The starting design was a nanobody (VHH) directed at a putative nickel-responsive regulator from Pseudomonadota. The structures and binding outcomes described here all came from computational prediction, and none was measured. Residues are numbered sequentially along each chain, with no antibody numbering scheme.

Target: MQRMTITLDDDLAAELDAFIERTGALSRSEAIRDLVRTGLANRMDGPEEASCFGVISYAIDQSMRNLASRIPQSRMNRHDQTIASLSVPLDHSTTIDVVVMRGRLGDVSSYAEKLFFERGVLHGNLGLIPVAEDETPHVHHDGEEHPHTHLRVRPAF

Starting binder: QVQLVESGGGLVQAGGSLRLSCAASGYTSSIYYMGWFRQAPGKEREGVAAMNTKTGTMLYADSVKGRFTISRDKGKNTVYLQMDSLKPEDTATYYCAASTNKYSFRSLLQWGQGTQVTVSS

Predicted starting complex, target first:
Amino acid sequence: MQRMTITLDDDLAAELDAFIERTGALSRSEAIRDLVRTGLANRMDGPEEASCFGVISYAIDQSMRNLASRIPQSRMNRHDQTIASLSVPLDHSTTIDVVVMRGRLGDVSSYAEKLFFERGVLHGNLGLIPVAEDETPHVHHDGEEHPHTHLRVRPAF
Amino acid sequence: QVQLVESGGGLVQAGGSLRLSCAASGYTSSIYYMGWFRQAPGKEREGVAAMNTKTGTMLYADSVKGRFTISRDKGKNTVYLQMDSLKPEDTATYYCAASTNKYSFRSLLQWGQGTQVTVSS
């Protein structure tokens, strides 16, 4: 166990105390450890080829895009790594979308950052879930062993 | 905590070029994007170009692709916007911006003071 001394400016200390009150954390030390762990997980510096799922959410307002750059609804969910998608209309030009992708960390991240730069895409957020492939032998009725790929959620990349 | 200093704006004739620069100082290690927005009178501020400072990925609005190029100094927190083939519709105040959001230039932004770019016919 390592001990550290840190200093916080008054504004940051007040934010930390508000966080503690709002979340019911047991101590300042526990709150700081939780925030540091969450911050490190959100930075998720892993190899570009690492396997993951990406959960992408955003609103898209097509009225903020010129006609040539509008994306028909039928094409918004056609990325080849998309596993599942959901689109909820808010009005004639705006939807809230959720897209679940599976792929390499580099590919999922690149897709998200390009999407979130597009005009009319609002409140873009990417959540990452690191996974690993495990092969588990499975014996069929013919007596032969056939590997099956299973996915296991990892705590980090 | 981050300060952004822009330069390079001015008056230029259509078809001409300008190069904007933006230097970041202060607590810069948390910056994931640096780039540019612009705002013409009576219009909404729009994203122009951005660079992911960790990966080097470059992002461009459709209206400027092929004409504008974002780049940076090696080992420094200075980005440049080379603007070629300028059109009167590029006239705007250009704002340098920096983002601490890992995946989006459009959130958690800190802003420079802005520099005027005017493109005459």

The binder lay across a target helix bearing E113, F116 and F117. Its Y33 in CDR1 and N52 in CDR2 hydrogen-bonded to E113, while T57 and L59 rested against the same helix. In CDR3, Y103, S104 and F105 met the target's phenylalanines, and R106 hydrogen-bonded to their backbone. Binder residues Y32 and K102 reached a target loop running from R43 to D45.

The K102R variant's predicted affinity stayed level with that of the starting design. Lysine had formed a salt bridge with the target's D45 and a hydrogen bond to the backbone of M44. Arginine kept the bridge and leaned against M44 instead, suggesting that either cation could serve. The starting design remained the current lead.

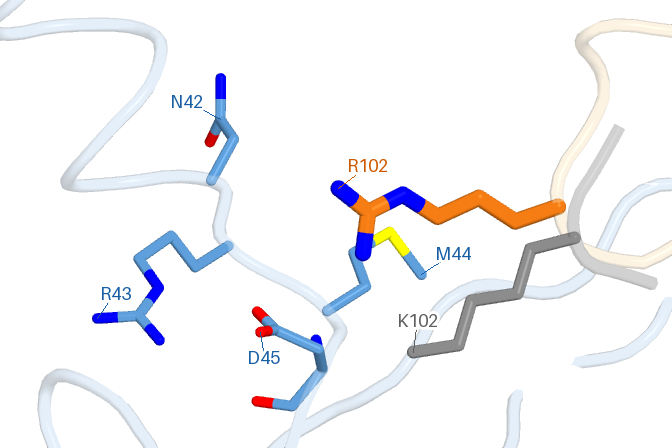
K102R near target residues R43, M44 and D45, with the old side chain in gray, the new one in orange and the target's residues in blue. Throughout, dashed lines are the polar contacts of just the one model drawn; the description keeps to bonds found in a majority of the models.

Given F105Y, modelled binding dropped, and phenylalanine was retained. Both rings lay against the target's F117, and the binder's A50 now made contact there too. The contacts did not explain the loss, although a hydroxyl can be costly to bury in a nonpolar site.

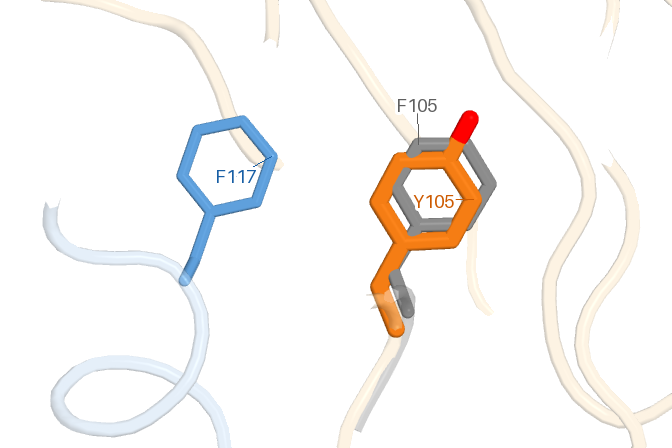
F105Y beside the target's F117.

Benchmarked against the current lead, the A50F variant ranked far lower for predicted binding and was dropped. The small CDR2 alanine had only grazed the target's F117. With phenylalanine, the binder could not be placed reliably, so the reason is an inference: there may have been no room for another ring.

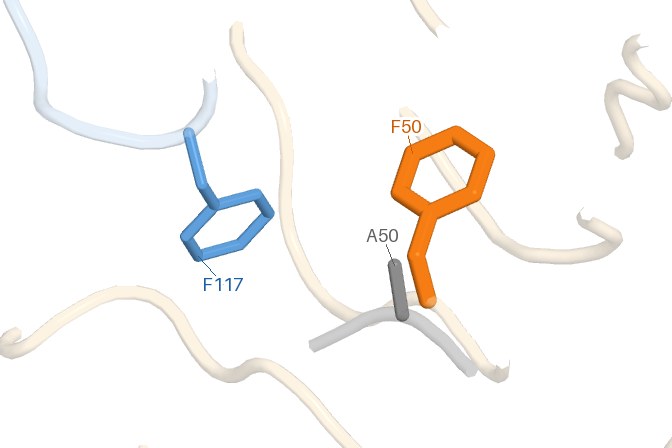
A50F and the target's F117.

For the L59I/F105I variant, computed affinity fell sharply, and neither substitution was kept. L59 had rested against the target's E113, K114 and F117, and F105 against F117. The variant yielded no dependable model of the complex. Branched isoleucines may have fitted poorly around F117, but the two substitutions could not be judged separately.

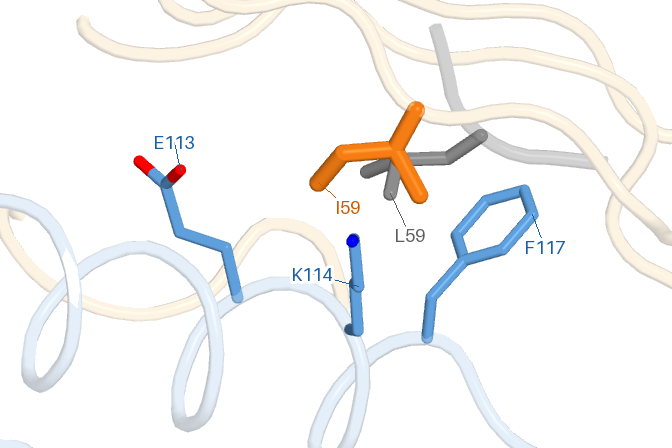
L59I with target residues E113, K114 and F117.

S104N in the binder's CDR3 strengthened predicted binding. Like serine, asparagine lay against the target's F116, but its longer amide side chain also hydrogen-bonded to the backbone of G124. That bond plausibly accounted for the gain, even though the binder's Y103 lost contact with F116. This variant became the current lead.

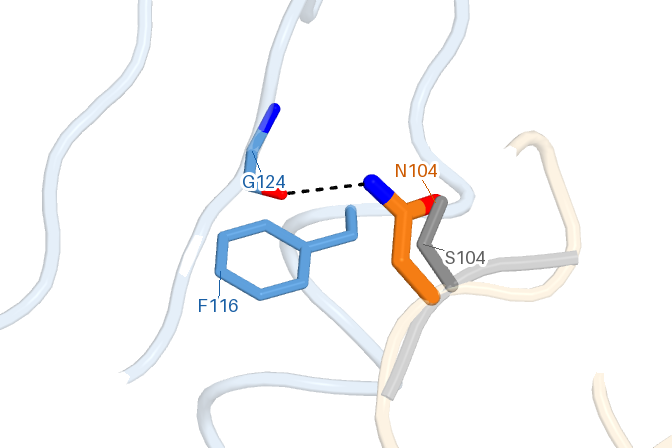
S104N with target residues F116 and G124.

When T57R was introduced, the modelled complex was about as tight as before, and the lead did not change. Threonine had touched and hydrogen-bonded to the target's E113. Arginine formed salt bridges with E48 and E113, hydrogen-bonded to S109 and lay against S110 and E113. The cost of desolvating charges and ordering a long side chain may have offset these contacts.

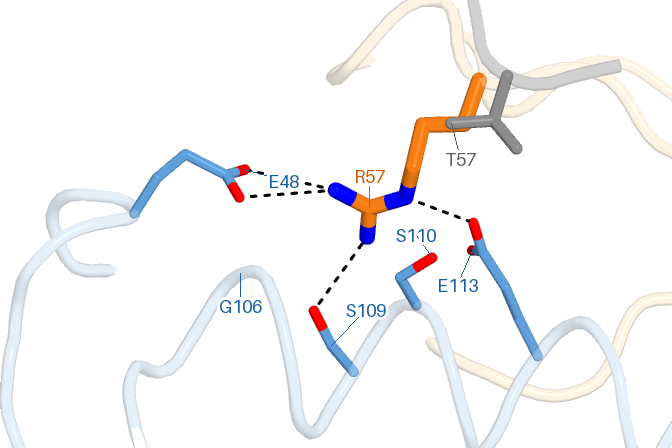
T57R among target residues E48, S109, S110 and E113.

The S29Y variant's affinity was predicted to match that of the current lead, and serine stayed. Neither side chain at this CDR1 position made lasting contact with the target, so the added ring apparently had nothing to engage.

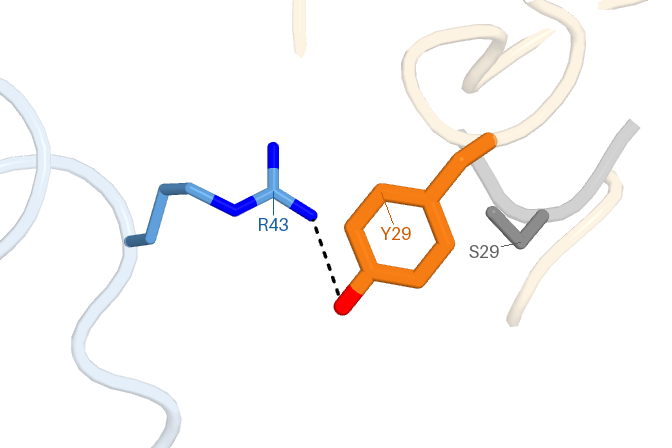
S29Y and the target's R43.

With N52S/R106N, computed binding dropped, and the pair was discarded. N52 had hydrogen-bonded to the target's E113, which the shorter serine scarcely reached. R106 had bonded to the backbone of F116 and F117, whereas asparagine held only F116. Either loss could have contributed, as could the removal of the positive charge.

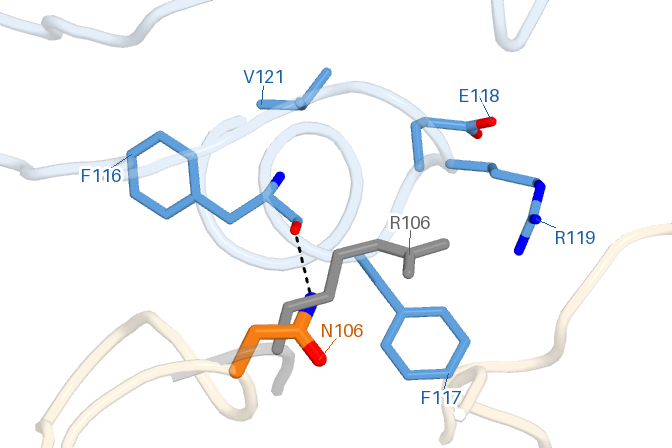
R106N near target residues F116, F117 and E118.

Set against the current lead, the Y33W/T57R variant ranked higher for predicted binding. Tryptophan gave up tyrosine's hydrogen bond to the target's E113 but still lay against that side chain. R57 again bridged to E48 and E113, bonded to S109 and touched S110. Elsewhere in the binder, Y103 gained contact with E113, N52 lost its bond to E113, and R106 exchanged its bond to the F117 backbone for packing against that residue.

Because T57R alone had been neutral, the gain seemed to require tryptophan, though whether it also required arginine went untested. The broader ring may have covered E113 while arginine answered its charge. Both substitutions were carried forward in the new lead.

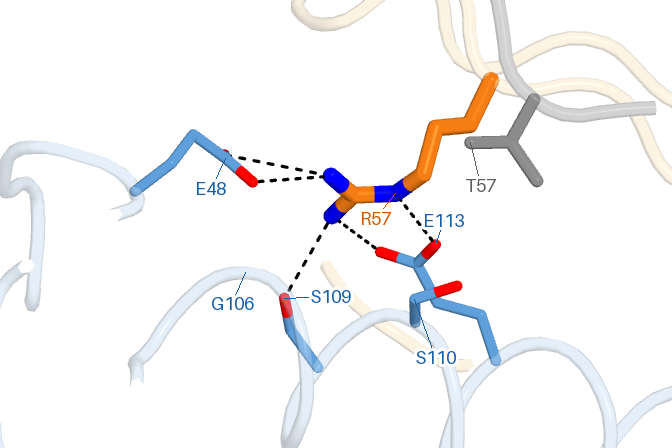
T57R, from the Y33W/T57R variant, among target residues E48, S109, S110 and E113.

For S29Y on this background, predicted affinity stayed level, and the substitution was not adopted. Position 29 still had no stable partner. The binder's Y32 lost its hydrogen bond to the target's R43, and K102 lost its bond to the M44 backbone, which suggested that these bonds contributed little.

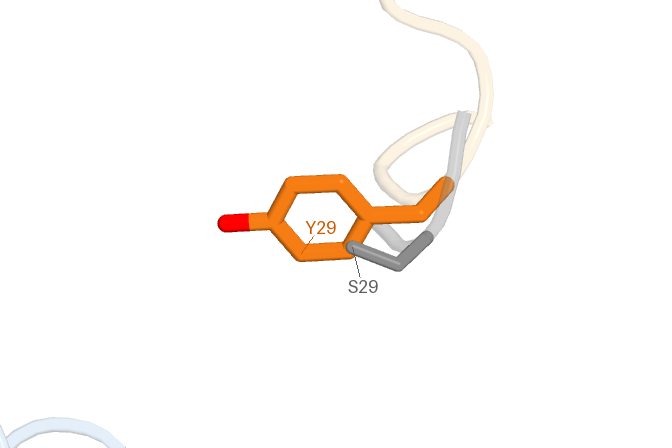
S29Y, with no target residue close enough to be drawn.

K102R, added to the current lead, left computed binding essentially as it was, and lysine stayed. Arginine again preserved the salt bridge to the target's D45 and replaced the M44 backbone bond with packing. The bond from the binder's Y32 to R43 disappeared without evident cost.

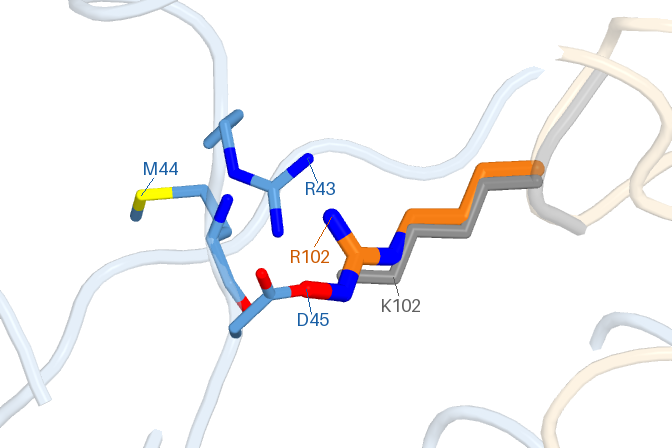
K102R with target residues R43, M44 and D45.

When R106K was introduced, the predicted complex was neither clearly tighter nor weaker, and arginine was kept. Both residues touched the target's F117 and hydrogen-bonded to the backbone of F116, and lysine also reached the backbone of E118 and V121. Carbonyls at the end of a helix often welcome a cation, which may explain why either served.

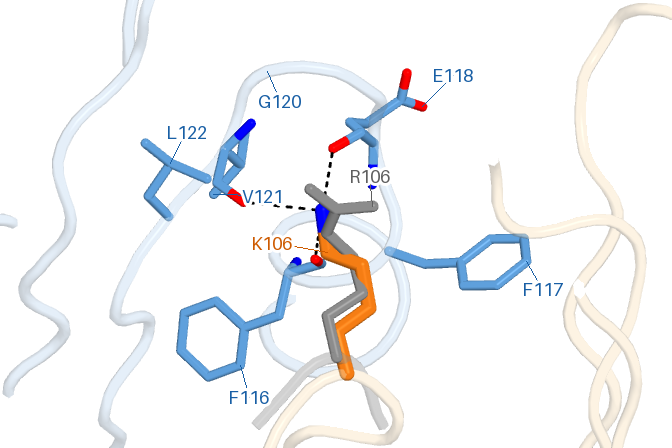
R106K near target residues F116, F117, E118 and V121.

The K54R variant's modelled affinity remained about equal to that of the current lead, which stood. This CDR2 lysine had no steady partner. Arginine came near the target's like-charged R43, and the binder's Y32 lost its bond to that residue, but any penalty was too small to show.

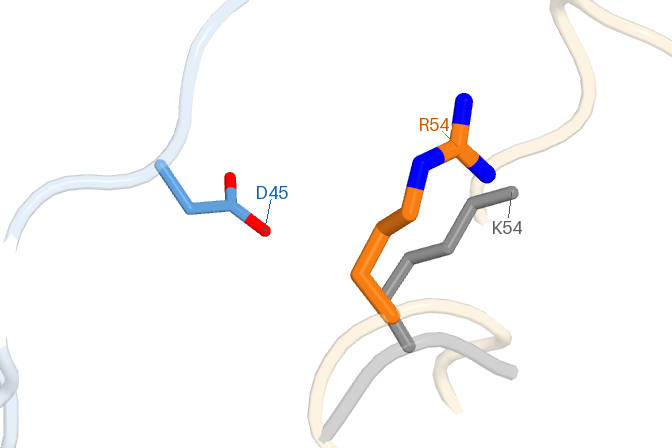
K54R and the target's D45.

Given W33K, predicted binding dropped steeply, and tryptophan was retained. Lysine still lay against the target's E113 and added a salt bridge to it. In the binder, N52 recovered its bond to E113, A50 touched F117, and R106 reverted from packing against F117 to bonding with its backbone. Since both tyrosine and tryptophan had fared much better, position 33 appeared to need an aromatic surface more than a complementary charge.

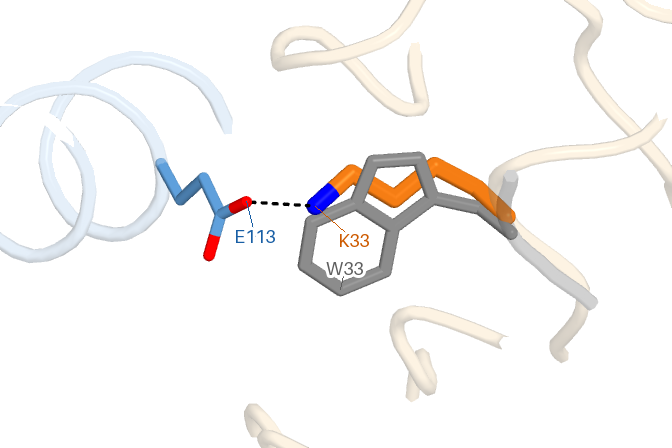
W33K beside the target's E113.

Compared with the current lead, the G56D variant ranked about equally for predicted binding and was set aside. Neither glycine nor aspartate at this CDR2 position engaged the target consistently. The bond from the binder's K102 to the M44 backbone was lost, again with no apparent effect.

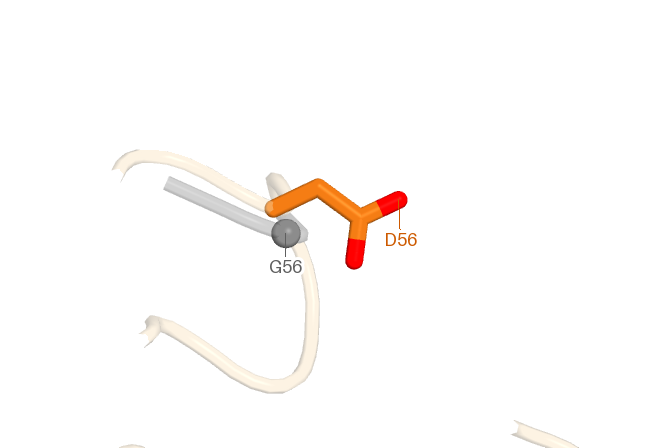
G56D, with no target residue close enough to be drawn.

The best design overall carried Y33W/T57R/S104N. Its predicted binding was far better than that of the starting design, and its interface was modelled with moderate confidence.

Final binder: QVQLVESGGGLVQAGGSLRLSCAASGYTSSIYWMGWFRQAPGKEREGVAAMNTKTGRMLYADSVKGRFTISRDKGKNTVYLQMDSLKPEDTATYYCAASTNKYNFRSLLQWGQGTQVTVSS

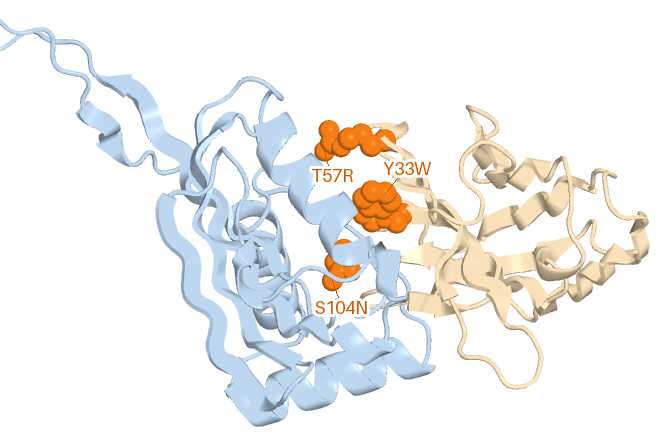
The whole final complex, with the target in pale blue, the binder in pale orange and the side chains that differ from the start as orange spheres.

The predictions favored a binder that fitted closely around the target's E113, F116 and F117. At E113 they preferred an aromatic residue at binder position 33, with the best result from tryptophan paired with R57, which also reached the target's E48. Around F117 they favored leucine at 59, phenylalanine at 105 and a small residue at 50. Asparagine at 104 linked the binder to the target's G124 backbone, beside Y103, which was never varied. Lysine and arginine served equally at 102, opposite the target's D45, and at 106, by the end of the helix.

The predictions disfavored lysine at binder position 33, a bulky ring at 50, a hydroxyl on the ring at 105, isoleucines together at 59 and 105, and the joint shortening of 52 and 106. Substitutions at the peripheral positions 29, 54 and 56 brought no predicted benefit, and an added salt bridge did not by itself improve a design.